Target, the bacterial small ribosomal subunit protein bS20: MPRLPSSKKRLRQSEKRRLRNQAVKSRMRTFIKKARLAIESENEDEARNQLRLAYSEIDVAARKGVIHKNQADRRKSRLARLFNKKFKKPGEETQEKT

Starting minibinder, 88 residues: QRRLMRRIHREKNVLATLIDEEDEDEEASDRIDDVVGDLDEGDVIEKLEDIMKKALKGRSRRIRRRFLRAFRRLLRAIDDYQRAMRNQ

The two are predicted to dock like this:
């Protein structure tokens, strides 16, 4: 008696999707880490560039449904706050409400 | 199922936001995001309890109460989700 091939196919397809989602999250985390390190390095131009790249990867992860929109918004807000605390002069800060 | 998952993310965001207001290194809220994002892995409740134990250390009584209130709501949402998944 043949088994249900659709069940094995579905399991294999679910595993592939999980691995793709894991890869997307890993890439996002890598860019967030790079942005944090660049901000700590006191090189504003590099920090700004890495912040832009991290935002892009966070948005990709959210668009693909790998992370929730709330998480994406919070991660971007935290990076912006860190950047502004390090490089913005008093009175030039733009405060984001979350 | 979608309603239960939506509730989990709502309560997770409440807790993570409260922690971010008090915690400059943001390690606890990042870990909470990761653990809630992988609910199918084991030890979710235990991992969250470990994170909260560290996050509560050294906090005032008022802040600890706020964190714990939000944490209990998150745990209840996760428990409801896990019960629903077992009953399918």
């Amino acid at each position: 008696m043949p088994r249900l091939p659709s069940s094995k196919k579905r399991l294999r397809q679910s595993e592939k999707r999980r691995l793709r989602n894991q890869a997307v999250k890993s890439r996002m985390r890598t860019f967030i880490k790079k942005a944090r390190l660049a901000i700590e390095s006191e090189n504003e131009d590099e920090a700004r560039n890495q912040l832009r790249l991290a935002y892009s990867e966070i948005d990709v992860a959210a668009r693909k449904g790998v992370i929730h929109k709330n998480q994406a918004d919070r991660r971007k807000s935290r990076l912006a706050r860190l950047f502004n605390k390090k490089f913005k002069k008093p009175g030039e800060e733009t405060q984001e409400k979350t | 199922q979608r309603r239960l998952m939506r509730r989990i993310h709502r309560e997770k965001n409440v807790l993570a936001t409260l922690i971010d207001e008090e915690d400059e290194d943001e390690e606890a809220s990042d870990r909470i995001d990761d653990v809630v994002g992988d609910l199918d892995e084991g030890d979710v409740i235990e991992k969250l309890e470990d994170i909260m134990k560290k996050a509560l250390k050294g906090r005032s009584r008022r802040i600890r109460r706020r964190f714990l209130r939000a944490f209990r709501r998150l745990l209840r949402a996760i428990d409801d989700y896990q019960r629903a998944m077992r009953n399918q």

The site was a largely helical, strongly basic surface of bS20, including K25, R29 and R36 on one stretch and H68, N70, Q71, R74, R75, R78, R81 and K85 on another. All structures and binding effects here were predicted by computation, not measured. The starting binder had no reliable pose. Each step was made on, and compared with, the best design so far, called the reference.

## Step 1: M5E, K12V and E26D

Together, M5E, K12V and E26D were predicted to be helpful, and this design became the reference. In the binder's first helix, E5 made no lasting contact and V12 grazed target R74, while D26, in the following loop, rested against target R78. The added negative charge may have suited the basic site, but no replacement could be credited alone.

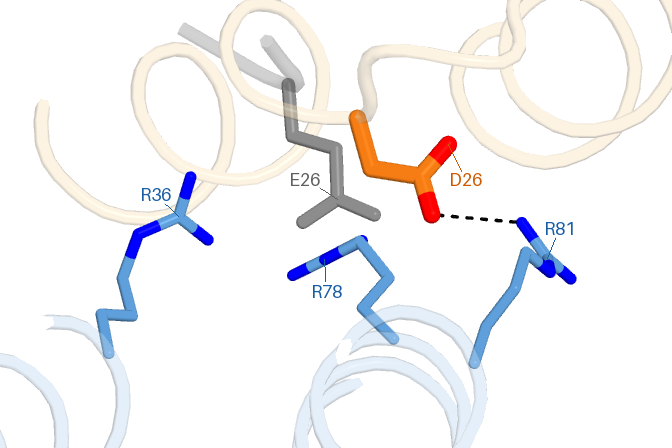
E26D near target R36, R78 and R81, with the old side chain gray, the new one orange and target residues blue. Each close-up shows one of several predicted models, with close polar atoms joined by dashes; only those that persist from model to model count as bonds in the text.

## Step 2: G37N

G37N, in the second helix, was predicted to strengthen binding and was kept. The glycine backbone had hydrogen-bonded to target K25; in a shifted pose, the asparagine only brushed target V66 and Q71. Such light contacts did not explain the gain.

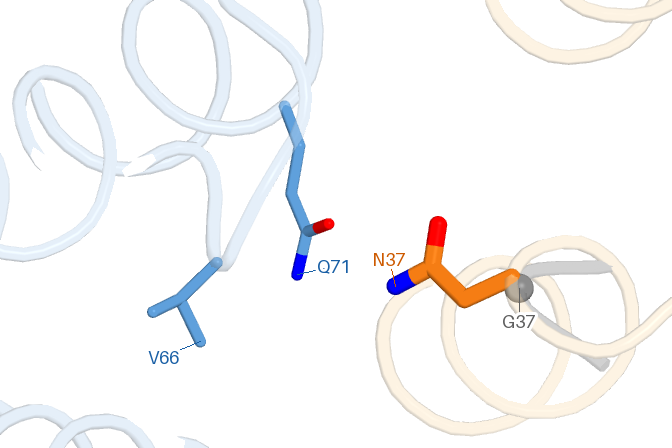
G37N beside target V66 and Q71, with the old binder laid onto the new pose.

## Step 3: E24D, D26Y and D33Q

The combination of E24D, D26Y and D33Q was computed to be highly unfavorable, leaving no reliable pose. In the reference, loop residues E24 and D26 had met target R78 through a backbone hydrogen bond and packing, respectively. Binder D33 had lain against target Q71 and formed salt bridges with R74 and R75, which neutral glutamine could not reproduce.

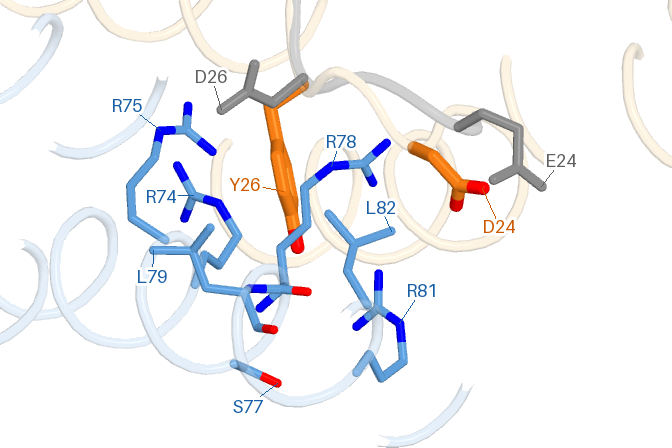
D26Y and E24D laid onto the earlier pose, near target R74, R78 and R81.

## Step 4: D30Q and D33M

With D30Q and D33M, the modelled interaction got much weaker and the pose became uncertain. Both aspartates had projected from the second helix, D30 pairing with target R29 and R75, and D33 with target R74 and R75. Removing their charges probably left these arginines without partners.

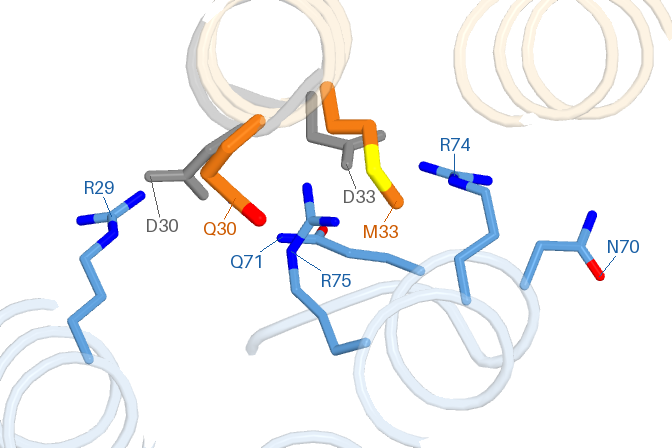
D30Q and D33M laid onto the earlier pose, near target R29, R74 and R75.

## Step 5: D20Y

D20Y, in the first helix, was predicted to be harmful. The aspartate had formed salt bridges with target R75 and R78, whereas tyrosine merely packed against R78. Binder A16 and S29 gained hydrogen bonds to that arginine, but binder N13 left target N70. Aromatic packing was apparently a poor substitute for charge pairing.

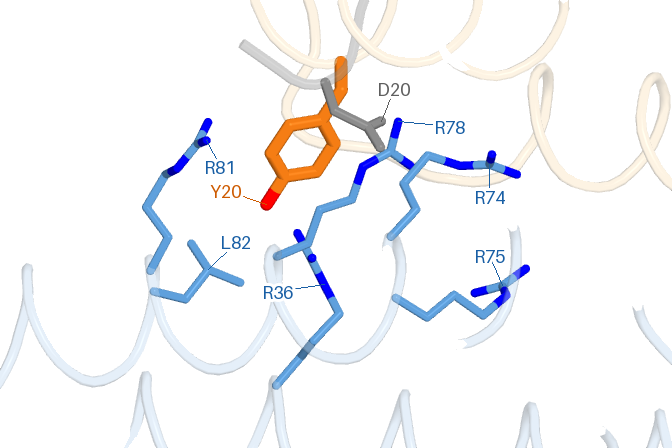
D20Y among target R74, R75, R78 and R81.

## Step 6: H9A, D30M and D34Y

H9A, D30M and D34Y were together predicted to destabilize the complex severely, and no dependable pose remained. Binder H9 had rested on target H68, D30 had paired with target R29 and R75, and D34 with target K25 and R29. Lost acidity in the second helix was again a plausible cause, although the histidine may also have mattered.

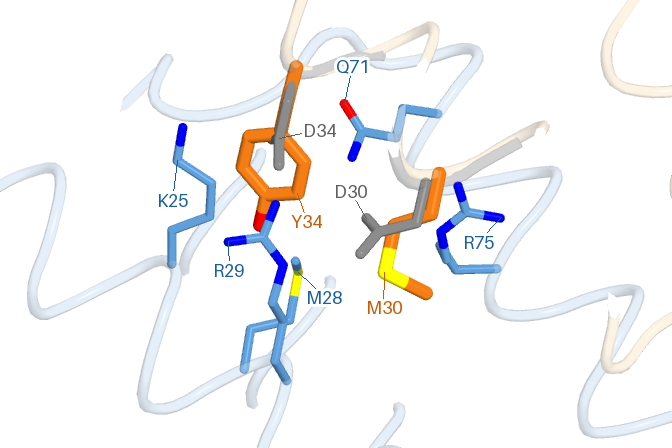
D30M and D34Y laid onto the earlier pose, near target K25, R29 and R75.

## Step 7: D26G and N37K

The pair D26G and N37K was computed to be favorable and gave a new reference. Glycine kept only a trace of the aspartate's contact with target R78, while lysine reached the backbone of target G65 with a hydrogen bond. As the pose shifted, binder S29 hydrogen-bonded to target R78, and binder D30 exchanged its salt bridge to target R29 for one to R78 and settled against Q71. Either replacement might have driven the gain.

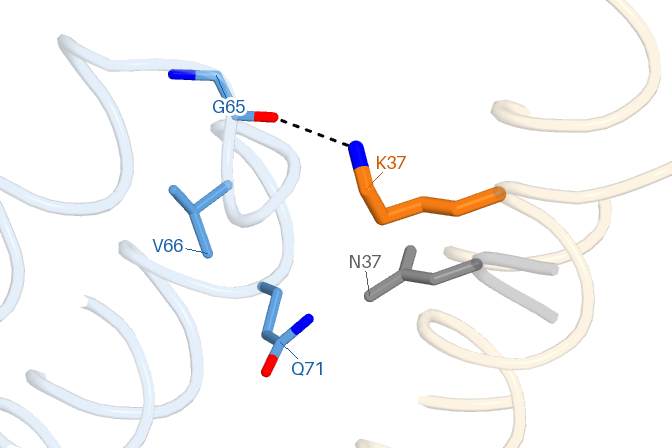
N37K near target G65, V66 and Q71.

## Step 8: A16E

A16E was predicted to weaken binding greatly, with no reliable pose. The alanine, in the first helix, had sat against target R74. Although glutamate offered a complementary charge, there was probably too little room for it.

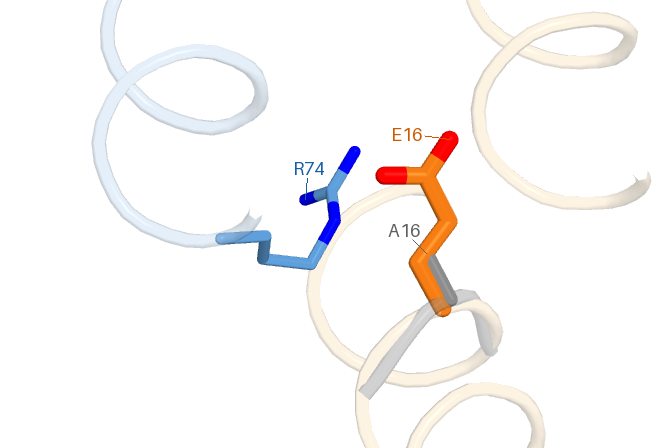
A16E laid onto the earlier pose, beside target R74.

## Step 9: N13D

N13D was predicted to be harmless but no improvement, so the reference stood. Aspartate, similar in shape to asparagine, stayed against target N70 and turned a hydrogen bond with target R74 into a salt bridge. Elsewhere, binder D30 lost touch with target Q71.

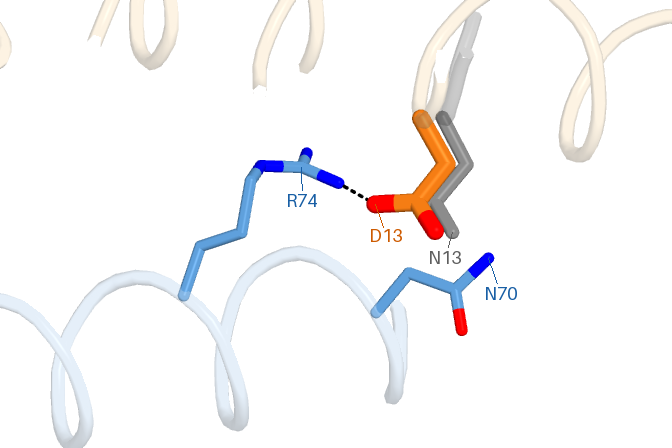
N13D beside target N70 and R74.

## Step 10: K37R

K37R left the modelled interaction essentially unchanged and was not kept. Arginine preserved the lysine's hydrogen bond to the backbone of target G65 and also reached that of V66, while binder D30 again left target Q71. The two long basic side chains seemed interchangeable here.

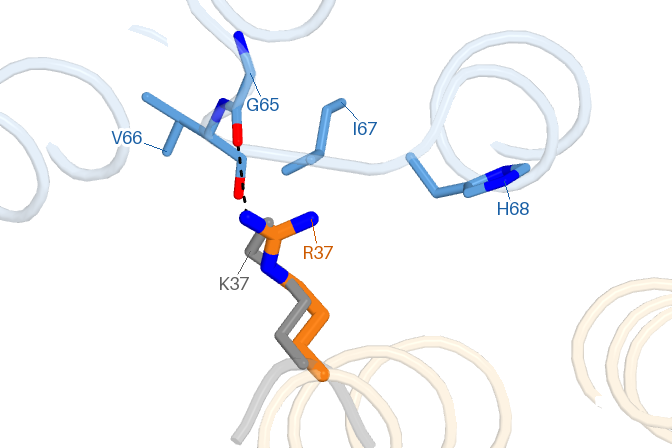
K37R along target G65, V66, I67 and H68.

## Step 11: A16I and G26R

Introducing A16I and G26R was computed to be strongly unfavorable, and the binder lost its defined pose. Isoleucine may have crowded target R74, as suspected for glutamate at position 16. Arginine also put bulk and like charge where glycine had skimmed target R78. The two effects could not be separated.

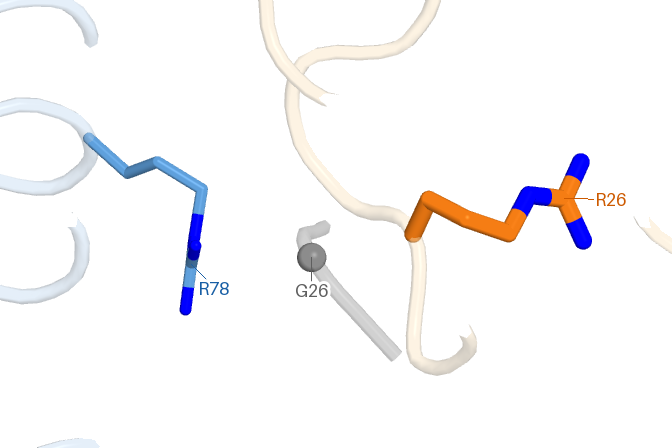
G26R laid onto the earlier pose, beside target R78.

## Step 12: H9N, D20L and D33E

H9N, D20L and D33E were jointly predicted to be very harmful, leaving no trustworthy pose. Binder H9 had packed against target H68, D20 had paired with target R78, and D33 with target R74. Leucine removed a charge and glutamate lengthened an acid's reach, but any of the replacements could have been responsible.

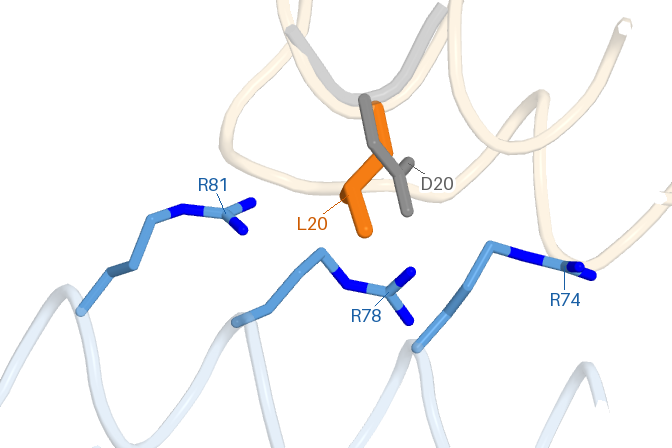
D20L laid onto the earlier pose, near target R74, R78 and R81.

## Step 13: N13D, T17R and K37N

With N13D, T17R and K37N, the modelled interaction got much stronger, and all three were carried forward. Binder D13 formed a salt bridge with target R74, and R17 packed against that arginine where threonine had hardly reached it. Binder N37 gave up the lysine's bond to target G65, instead lying against target K25, bonding to it through the backbone, and hydrogen-bonding to target Q71.

The pose shifted, bringing the loop into play: the backbone of binder D23 bonded to target R81, and binder D25 gripped target R36 with a salt bridge and a backbone hydrogen bond. Binder S29 and D30 gave up some contacts. Since N13D alone had been neutral, the gain probably depended on the other replacements or on the combination.

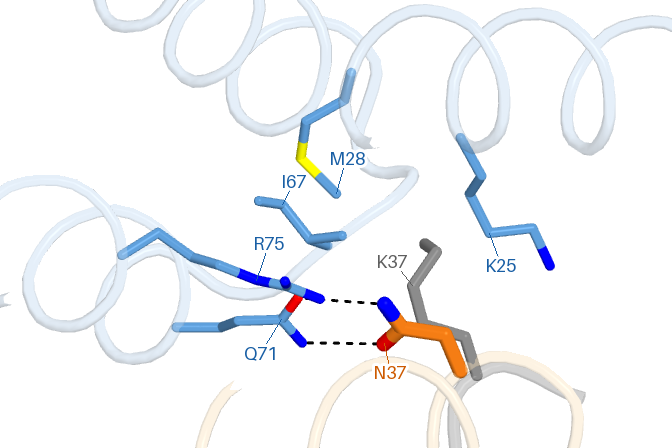
K37N near target K25, M28 and Q71, with the old binder laid onto the new pose.

## Step 14: V12E

V12E was predicted to destabilize the complex markedly. Valine had only grazed target R74, whereas glutamate formed a salt bridge with it and hydrogen-bonded to target Q71. Despite further gains along the second helix, the backbone bonds from binder D20 and D23 to target R81, and from binder D25 to target R36, disappeared. An attractive local pairing seemed to have cost the loop its seating.

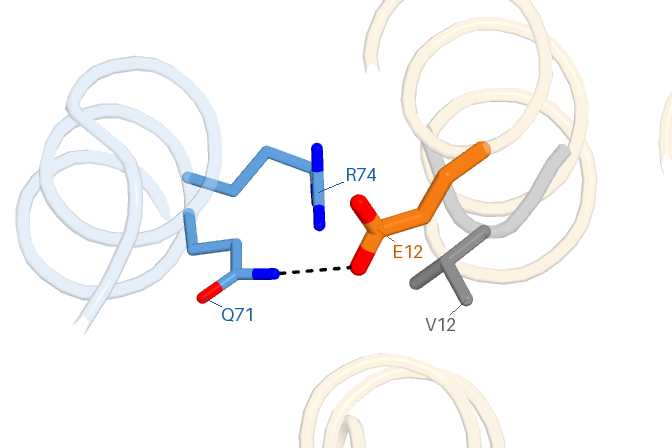
V12E beside target Q71 and R74.

## Step 15: D20E

Even the conservative D20E was predicted to weaken binding. The longer acid paired with target R81 instead of R78. Binder H9 gained contacts with target N70 and R74, but binder A16 left R74 and the D23 backbone released R81. Taken with D20Y, this suggested that position 20 needed short reach as well as negative charge.

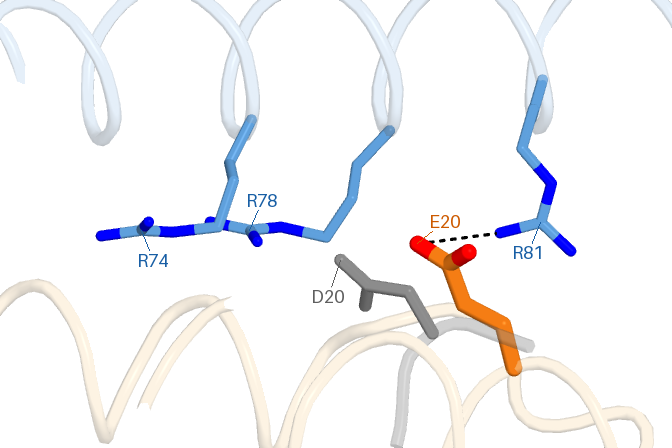
D20E near target R74, R78 and R81.

## Step 16: D25E, G26I and D38Y

D25E, G26I and D38Y together were computed to be very unfavorable. Binder D25 had held target R36 and D38 had paired with target K25; neither successor kept a stable contact. Isoleucine packed against target R78, but binder D23 lost target R81 and binder D30 lost target R36. The added packing apparently could not offset the lost polar contacts.

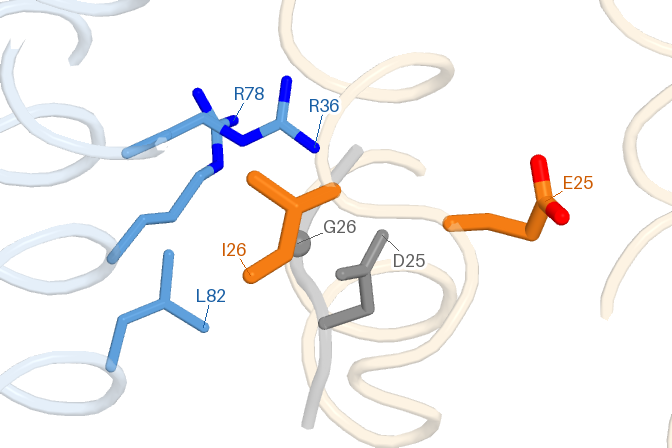
G26I and D25E near target R36, R78 and L82.

## What the predictions favor

The best design came from step 13, with a confidently modelled interface and far stronger predicted binding than the start: QRRLERRIHREVDVLARLIDEEDEDGEASDRIDDVVNDLDEGDVIEKLEDIMKKALKGRSRRIRRRFLRAFRRLLRAIDDYQRAMRNQ

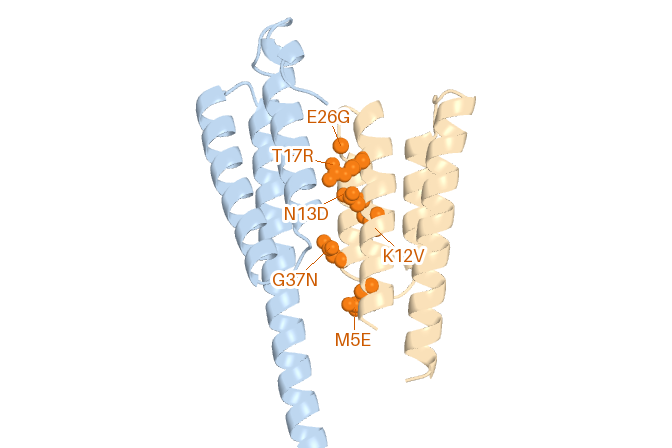
The final complex, with the target pale blue, the binder pale orange and side chains that differ from the start as orange spheres.

The predictions favored an acidic face spanning two helices and their connecting loop. Binder D20 paired with target R78; D30 with target R36, R75 and R78; D33 with target R74 and R78; and D34 with target R75. Around them, binder E24, D25 and D38 met target K85, R36 and K25, respectively, while the binder backbone at 20 and 23 held target R81. Of these acids, only D20 was tested alone.

Elsewhere on the binder, the favored residues were a small alanine at 16, valine rather than glutamate at 12, and aspartate or asparagine at 13. The best combination also had histidine at 9 against target H68, arginine at 17 against target R74, glycine at 26, and asparagine at 37 between target K25 and Q71.

The changes to avoid were neutralizing the central aspartates, lengthening D20, enlarging A16 and, on evidence from combinations only, adding bulk at 26. Even on so basic a target, extra negative charge was no guarantee of stronger predicted binding: an acid had to fit its place without displacing the contacts around it.